Side-chain substitutions in an antibody Fv directed at Vps25

The target was vacuolar protein-sorting-associated protein 25 (Vps25) from Dictyostelium discoideum.

Target sequence: MSNQVFQFPPYYHKEPFFTIQPILNTRKKQFQMWQDLILQYCRYYKIYELDINESIKSNSVLFNNEKINRKLSREALKSIIDDIIENGFAEWVDKEKEKEKEKDKDNNNNNRVLIMWRKPDEWASLIYKWVADCGLLNTVLTVWEIQNGDDSKKQEFHQLNTTILMKSLKVLEKQSKCQTFSQDENVGVKFFSI

Starting Fv, numbered sequentially along each chain: VH: QVQLQESGPGLVKPSETLSLTCTVSGGSISWYQWTWIRQPPGKGLEWIGYIYTHGETEYNPSLKSRATISVDTSKNQFSLKLSSVTAADTAVYYCARSEIYKNPYHWSDAFDIWGQGTLVTVSS VL: AIQMTQSPSSLSASVGDRVTITCRASQGIRNGLGWYQQKPGKAPKLLIYAASSLQSGVPSRFAGRGSGTDFTLTISSLQPEDFATYYCLQWYNYPMTFGQGTKVEIK

Modelled complex:
């Protein structure tokens, strides 16, 4: 990665930012600022998933400011993540907690969160424009070629998280701009002129 | 240090759009909430709404159908547009910044920096 | 919207007087209230935040009290520079709303 580090905003260095605020408007602003910080941090480092348990265990600098000796509690972080999910910028990677089969096993990963610092419809537009600009309409590409191929190496969606990529292709499919195919272990996609 | 300055036409015709710009100097516009407040002559203050730099907005319900606040980070400016104005929209318009006050446990929402205000008259 | 009612609407006082202005919220707002001073032709100036916390650079003769619905601003010994209009502002919930103001005039 680059030698540069993410530059944290001024409010990251304000002690009350790390404590859930009791005043309703202040809490709304606090949650908006946490959402923006999380999304921009993840965009800077191209992070598509966060693990809440690992973030707390590792004292991730995103949620732990050692300079001012302040960190988010697990409860605060969970509340902030729930708000981001409600706003449509994140979702749980794994399913539910209280299913019968899962009470016997700790395979529930309801602590892993997909972070969509760019939404699938925006990714969809970038991918479709690239396909059109490269003269690839009405040809078949593999999902791997879009994600990892040499021709996409300079594109922002290069090495995009597979779950987000598939969501983005479904957006285009709904718009009749592409159709996906499963073949063996690969997924192919054909993009259409409209 | 950080200073705010309102600019725009001082006279607007009824039914047209009032358009104001607030220029931020001595600091970055990024990462803050930016607010418009107005005061009709001889009357009290009315909160119009805010924009957080990355596009989140809230508006006074009384103005929501006509008001748009936007930010241009490349110019270090934020703006207010108010459509379909009437004489009731004649006021001094202020831009303001809110900031988290340093207190170990309390975050306060206060307008610590204000522009000087600009009078906009709506006249037929 | 949360309505803020100030009283009195105006008052006359002499230098050295103790002045009290009240602000009442139409619902509980905890300590989500600020006090502002405005002189003619000028932008408002923050005096008190979080109901009772004195802004940096504001003289200690200004004091805010209250929580919930009933709040007061007191000037313990009025000075010539204190003749102005005073506003409360609730920031507890959107839309933020100001009281109608209290004009403090020379007697």
């Amino acid at each position: 990665m680059s030698n540069q580090v993410f530059q944290f905003p001024p409010y990251y260095h304000k002690e009350p930012f790390f404590t859930i605020q009791p005043i309703l408007n202040t809490r709304k602003k606090q949650f908006q600022m946490w959402q923006d910080l999380i999304l921009q941090y993840c965009r800077y480092y191209k992070i598509y998933e966060l693990d809440i348990n690992e973030s707390i265990k590792s004292n991730s600098v995103l949620f732990n400011n050692e300079k001012i000796n302040r960190k988010l509690s697990r409860e605060a972080l969970k509340s902030i993540i729930d708000d981001i999910i409600e706003n449509g910028f994140a979702e749980w990677v794994d399913k539910e907690k209280e299913k019968e089969k899962e009470k016997d096993k700790d395979n529930n990963n309801n602590n892993r969160v997909l972070i969509m610092w760019r939404k699938p419809d925006e990714w969809a537009s970038l991918i479709y424009k690239w396909v059109a600009d490269c003269g690839l309409l009405n040809t078949v590409l593999t999902v791997w070629e879009i994600q990892n191929g040499d021709d996409s190496k300079k594109q922002e969606f290069h090495q995009l998280n597979t779950t987000i990529l598939m969501k983005s292709l479904k957006v285009l499919e709904k718009q009749s701009k592409c159709q996906t195919f499963s073949q063996d272990e690969n997924v192919g996609v054909k993009f259409f002129s409209i | 240090q950080v200073q705010l300055q309102e600019s725009g036409p001082g006279l607007v015709k009824p039914s047209e759009t009032l358009s104001l710009t607030c220029t931020v100097s001595g600091g970055s516009i990024s990462w803050y909430q930016w607010t418009w407040i107005r005061q009709p002559p001889g009357k009290g203050l009315e909160w119009i709404g805010y924009i957080y730099t990355h596009g989140e907005t809230e508006y006074n319900p009384s103005l929501k159908s006509r008001a748009t606040i936007s930010v241009d980070t490349s110019k270090n400016q934020f703006s207010l547009k108010l459509s379909s104005v009437t004489a009731a929209d004649t006021a001094v318009y202020y831009c303001a910044r809110s900031e988290i006050y340093k207190n170990p446990y309390h975050w306060s929402d206060a307008f610590d920096i204000w522009g000087q205000g600009t009078l906009v008259t709506v006249s037929s | 919207a949360i309505q803020m009612t100030q009283s009195p609407s105006s008052l006359s006082a002499s230098v050295g007087d103790r002045v009290t202005i009240t602000c009442r919220a139409s619902q509980g707002i905890r300590n989500g209230l600020g006090w502002y001073q405005q002189k003619p032709g000028k932008a408002p100036k923050l005096l008190i935040y979080a109901a009772s916390s004195l802004q940096s650079g504001v003289p200690s003769r200004f004091a805010g009290r209250g929580s919930g619905t009933d709040f007061t601003l007191t000037i313990s010994s009025l000075q010539p520079e204190d003749f102005a209009t005073y506003y409360c502002l609730q920031w507890y919930n959107y839309p933020m709303t100001f009281g109608q103001g209290t004009k403090v005039e020379i007697k």

Every structure described here, and every gain, loss or absence of effect, was computed rather than measured.

The first design changed Q to D at VH position 33, in CDR-H1, and was predicted to be neutral relative to the starting Fv. The glutamine had hydrogen-bonded to target K29 and Q32 and rested against K29. Aspartate formed a salt bridge with that lysine instead, while VH H54 lost its hydrogen bonds to target D36 and Q40. The new charge pairing may simply have offset the losses. The starting Fv remained the reference, meaning the best design so far, on which the next was built and against which it was judged.

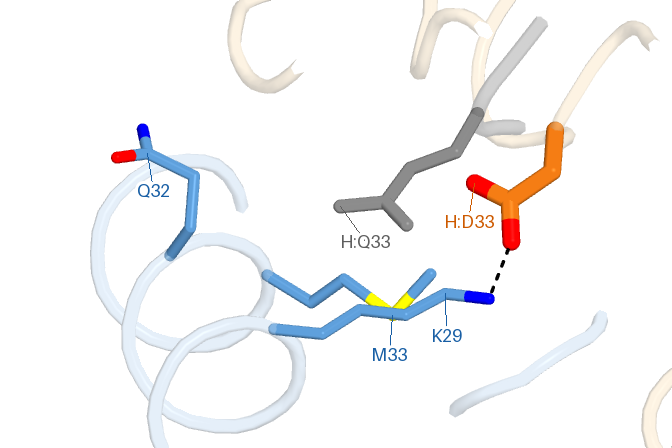
VH Q to D at position 33 is shown with target K29, Q32 and M33, with the old side chain gray, the new one orange and target residues blue. These views use one predicted model apiece and draw its polar contacts as dashes; the description keeps to bonds found in a majority of the models.

Replacing G with H at VL position 32, in CDR-L1, left predicted affinity about the same. Glycine had only grazed target I23, whereas histidine lay against it. However, VL W91 lost its own contact with I23, so one ring may merely have stood in for another. The histidine was not kept.

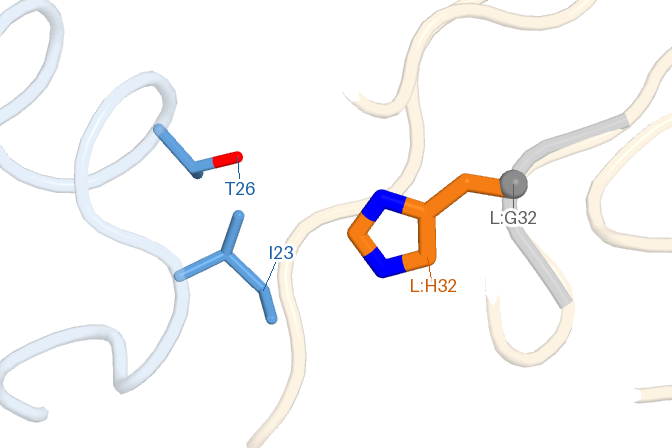
VL G to H at position 32 is shown with target I23 and T26, the old binder superimposed on the new pose.

A different substitution at the same site, G to I at VL position 32, was predicted to stabilize the complex. The contacts did not explain why: isoleucine had no persistent partner on the target, and although VL N93 gained a hydrogen bond to target N25, VL W91 and VL Y92 lost theirs. A branched side chain may have restricted a loop that glycine left flexible, but if so, histidine had brought no such net benefit. This design became the reference.

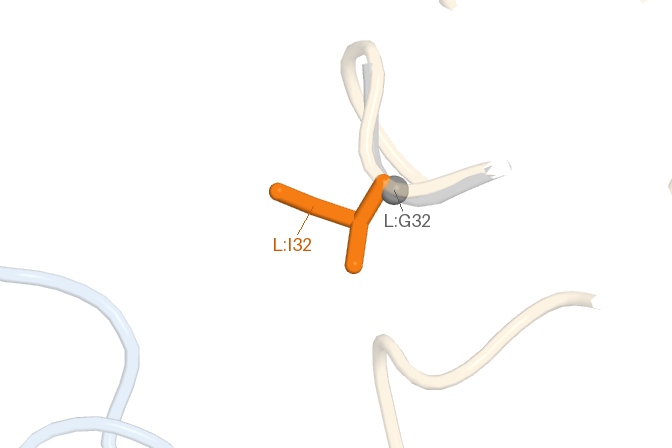
VL G to I at position 32 is shown with the old binder superimposed on the new pose and no target residue near enough to draw.

With M changed to S at VL position 96, in CDR-L3, the modelled interface improved. Neither residue made lasting contact with the target, and no contacts changed elsewhere. The effect was presumably indirect, perhaps through the way a smaller side chain let neighbouring loops settle. The serine was carried forward.

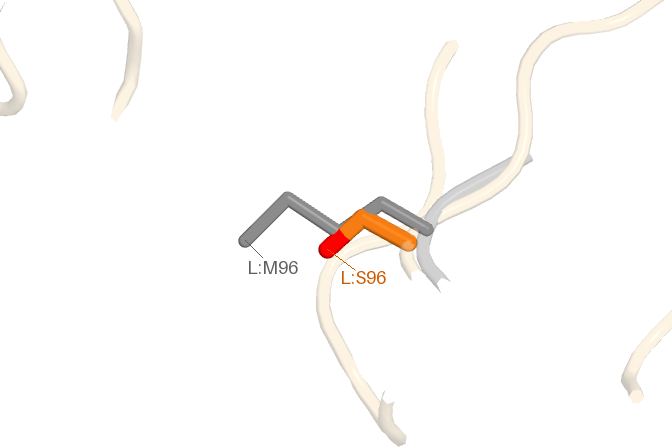
VL M to S at position 96 is shown, with no target residue close enough to appear.

The next design combined Q to W at VH position 33 with Y to T at VL position 94, in CDR-L3, and was expected to be a weaker binder. In the reference, VH Q33 lay against target K29 and M33, and tryptophan extended this contact to target Q32. Threonine scarcely reached target N25, which the tyrosine had covered, and VH P104 lost a backbone hydrogen bond to target R70. Either the bulk of the indole or the loss of the tyrosine ring could have been responsible. Both substitutions were dropped.

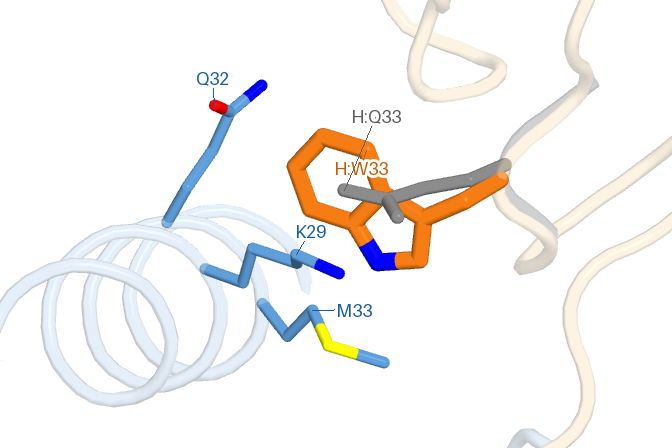
VH Q to W at position 33 is shown with target K29, Q32 and M33.

Changing W to M at VH position 31, in CDR-H1, together with P to H at VH position 104, in CDR-H3, was predicted to destabilize the complex severely. The tryptophan had spread across target F6, P9, P10, Y11, D36, L37 and Q40, and the proline backbone had hydrogen-bonded to target R70. The altered Fv could not be placed reliably on the target, so its contacts were unknown. Removing a broad aromatic face and releasing a proline's constraint on the loop were both plausible causes. The reference was retained.

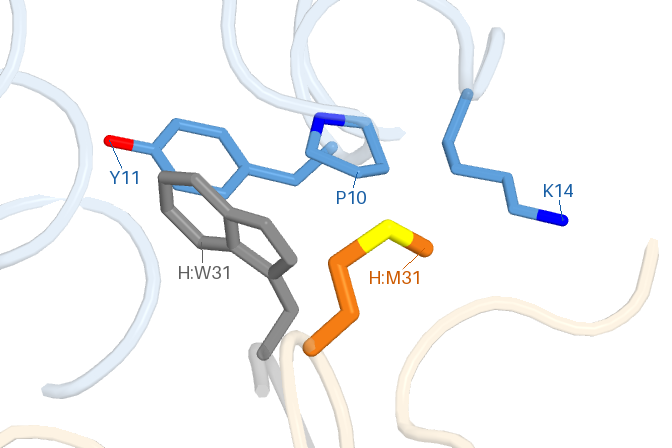
VH W to M at position 31 is shown with target P10, Y11 and K14, the old binder superimposed on the new pose.

The pairing of Q to F at VH position 33 with K to Q at VH position 102, in CDR-H3, was predicted to be neutral. Phenylalanine met target K29 and M33, as glutamine had. VH K102 had only skirted target H13, K14 and E15, whereas VH Q102 hydrogen-bonded to the backbone of target H13 and leaned on K14 and P16. Meanwhile, VH P104 and VH Y105 lost backbone hydrogen bonds, suggesting that the loop had redistributed its contacts without net gain. Neither substitution was kept.

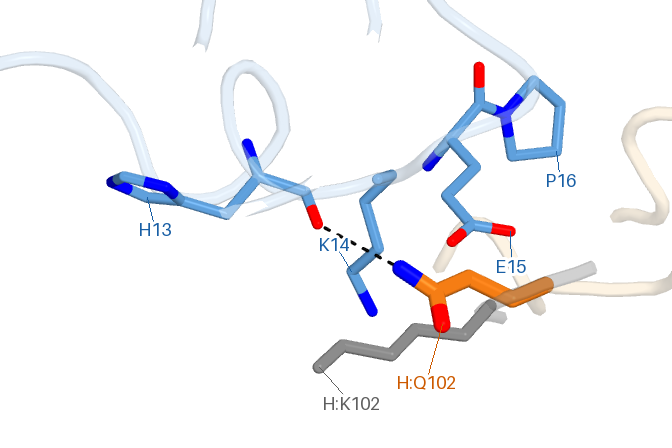
VH K to Q at position 102 is shown with target H13, K14, E15 and P16.

When Q to Y at VH position 33 was combined with S to E at VH position 98, in CDR-H3, predicted affinity was slightly higher. Tyrosine preserved the contacts with target K29 and M33 and added a hydrogen bond to the K29 backbone. The serine had made no persistent contact, but glutamate lay alongside the same lysine and formed a salt bridge with it. Fuller engagement of target K29 was a likely source of the small gain, though the two contributions could not be separated. Both entered the reference.

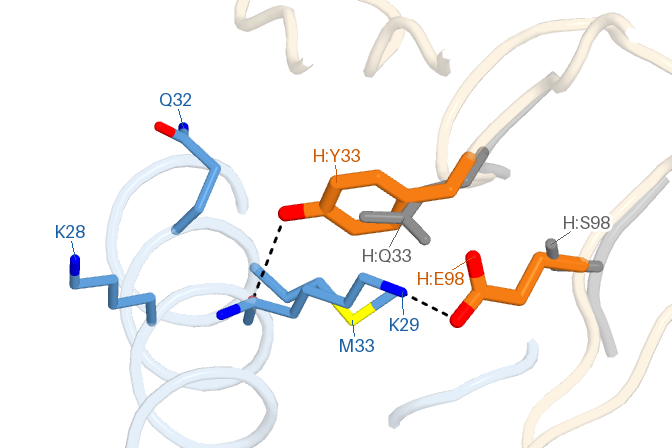
VH Q to Y at position 33 and S to E at position 98 are shown with target K28, K29, Q32 and M33.

With W to I at VH position 31 and H to M at VH position 106, in CDR-H3, the modelled interface deteriorated. Of the wide patch covered by tryptophan, isoleucine reached only target P10 and Y11, and VH Y52 lost its hydrogen bond to target Y11. VH position 106 was peripheral with either side chain. The shrunken footprint at VH position 31 was therefore the likelier cause, in keeping with the earlier design carrying methionine there, although neither design isolated it. The pair was discarded.

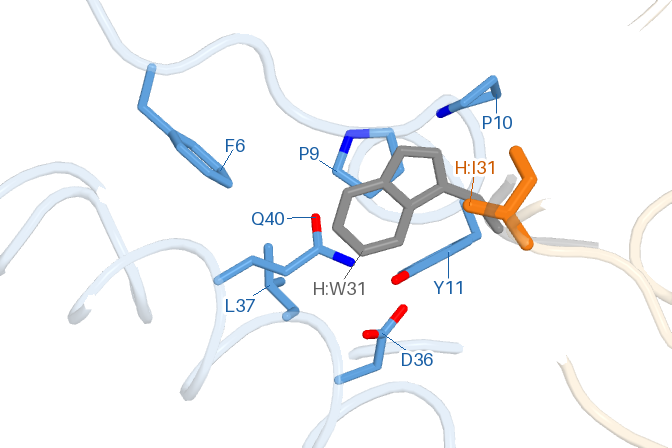
VH W to I at position 31 is shown with target F6, P9, P10, Y11, D36, L37 and Q40.

A design carrying H to N at VH position 106 and N to Y at VL position 93, in CDR-L3, was expected to bind about as well as the reference. Like histidine, VH N106 only brushed target P16 and Q21. VL Y93 gave up the hydrogen bond that asparagine had made to target N25, which suggested that this bond was dispensable or was compensated by new contacts elsewhere. The reference stayed as it was.

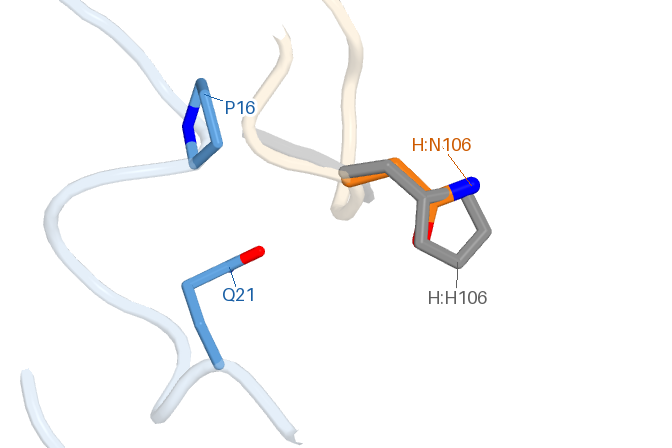
VH H to N at position 106 is shown with target P16 and Q21.

Substituting H to S at VH position 54, in CDR-H2, along with H to G at VH position 106, was predicted to be beneficial. VH H54 had hydrogen-bonded to target D36 and Q40, whereas serine bonded to target Q32. Glycine remained at the margin of target P16 and Q21, but its neighbours VH K102 and VH W107 now settled against P16. Removing a side chain may have let CDR-H3 fit more closely, although the gain could not be assigned to either substitution alone. This design became the reference.

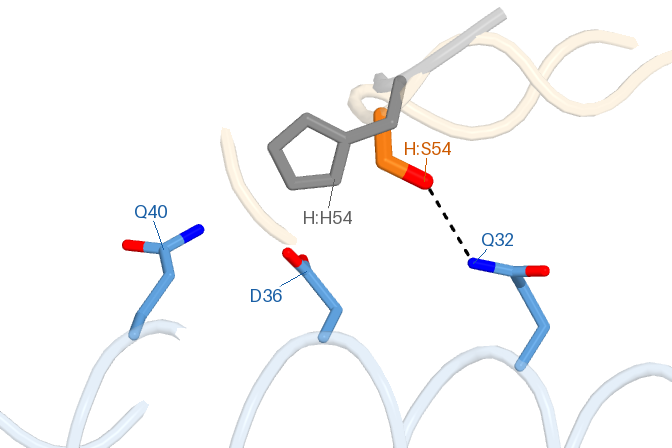
VH H to S at position 54 is shown with target Q32, D36 and Q40.

Changing S to M at VH position 54 made little difference to predicted affinity. Methionine exchanged the hydrogen bond to target Q32 for contact with target D36, and VH E58 lost its salt bridge to target K28. Since a longer, nonpolar residue served about equally well, the serine's hydrogen bond was probably not essential. Serine was retained.

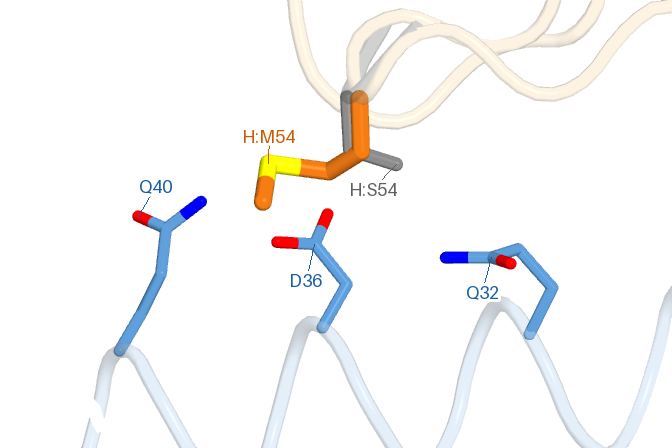
VH S to M at position 54 is shown with target Q32, D36 and Q40.

The substitution E to L at VH position 58, in CDR-H2, was also predicted to be neutral. The salt bridge to target K28 disappeared and leucine found no lasting partner, while other contacts appeared, including a hydrogen bond from VH E56 to target Q32. Ion pairs often yield little once the cost of shedding water is paid, which may have been the case here. The reference kept its glutamate.

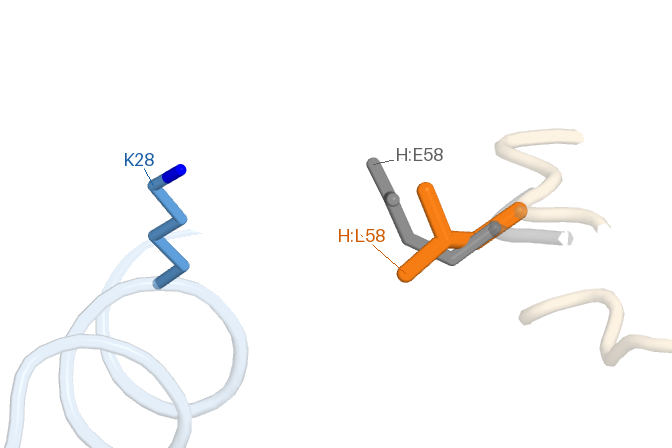
VH E to L at position 58 is shown with target K28.

After W was changed to M at VH position 107, in CDR-H3, predicted affinity was lower. Methionine preserved the backbone hydrogen bond to target Q21 and still touched P16, Q21, T26 and Q30, but it no longer reached target F17 or M33. VH K102 also lost its salt bridge to target E15. A slender, flexible side chain apparently could not span the hydrophobic surface covered by the indole, and the substitution was rejected.

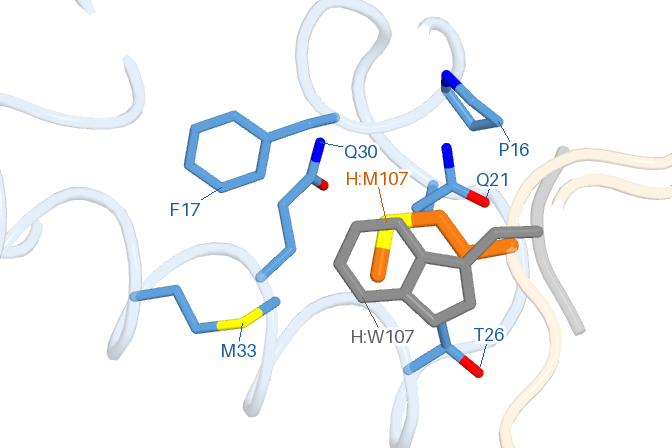
VH W to M at position 107 is shown with target P16, F17, Q21, T26, Q30 and M33.

The best design overall carried VH Y33, S54, E98 and G106 together with VL I32 and S96, and it was expected to be a far stronger binder than the starting Fv.

Its sequence was: VH: QVQLQESGPGLVKPSETLSLTCTVSGGSISWYYWTWIRQPPGKGLEWIGYIYTSGETEYNPSLKSRATISVDTSKNQFSLKLSSVTAADTAVYYCAREEIYKNPYGWSDAFDIWGQGTLVTVSS VL: AIQMTQSPSSLSASVGDRVTITCRASQGIRNILGWYQQKPGKAPKLLIYAASSLQSGVPSRFAGRGSGTDFTLTISSLQPEDFATYYCLQWYNYPSTFGQGTKVEIK

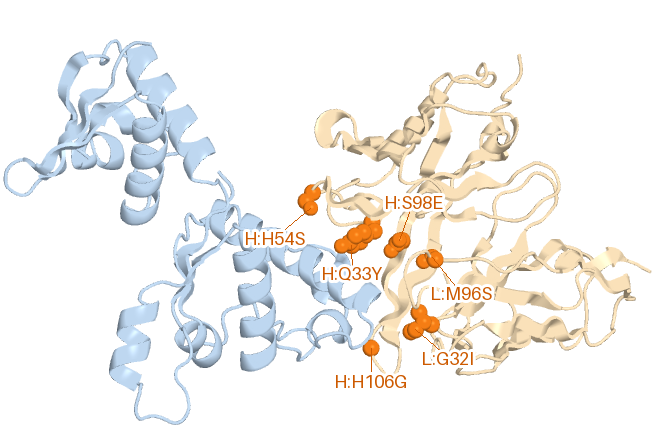
The whole final complex is shown with the target pale blue, the binder pale orange and the side chains that differ from the start as orange spheres.

Taken together, the predictions favored large aromatic side chains on two patches of Vps25. VH W31 covered the surface around target F6, P9, P10, Y11 and L37, while VH W107 reached from target P16 and F17 to M33. Every design that put a smaller aliphatic residue at either position fared worse, though only VH position 107 was tested alone. Around target K29, the favored arrangement was tyrosine at VH position 33 with acidic residues at VH positions 98 and 109, although introducing the tyrosine and glutamate brought only a slight gain. The final model also paired VH E99 with target K14, and VH Y52 with target Y11 and D36, but these positions were never varied.

Away from the main contacts, the predictions favored isoleucine at VL position 32, serine at VL position 96, and glycine at VH position 106 when accompanied by replacement of VH H54. Serine and methionine were comparable at VH position 54, as were glutamate and leucine at VH position 58. The models argued against shrinking either VH tryptophan anchor, against combining VH W33 with VL T94, and against assuming that an extra salt bridge or hydrogen bond would by itself raise predicted affinity.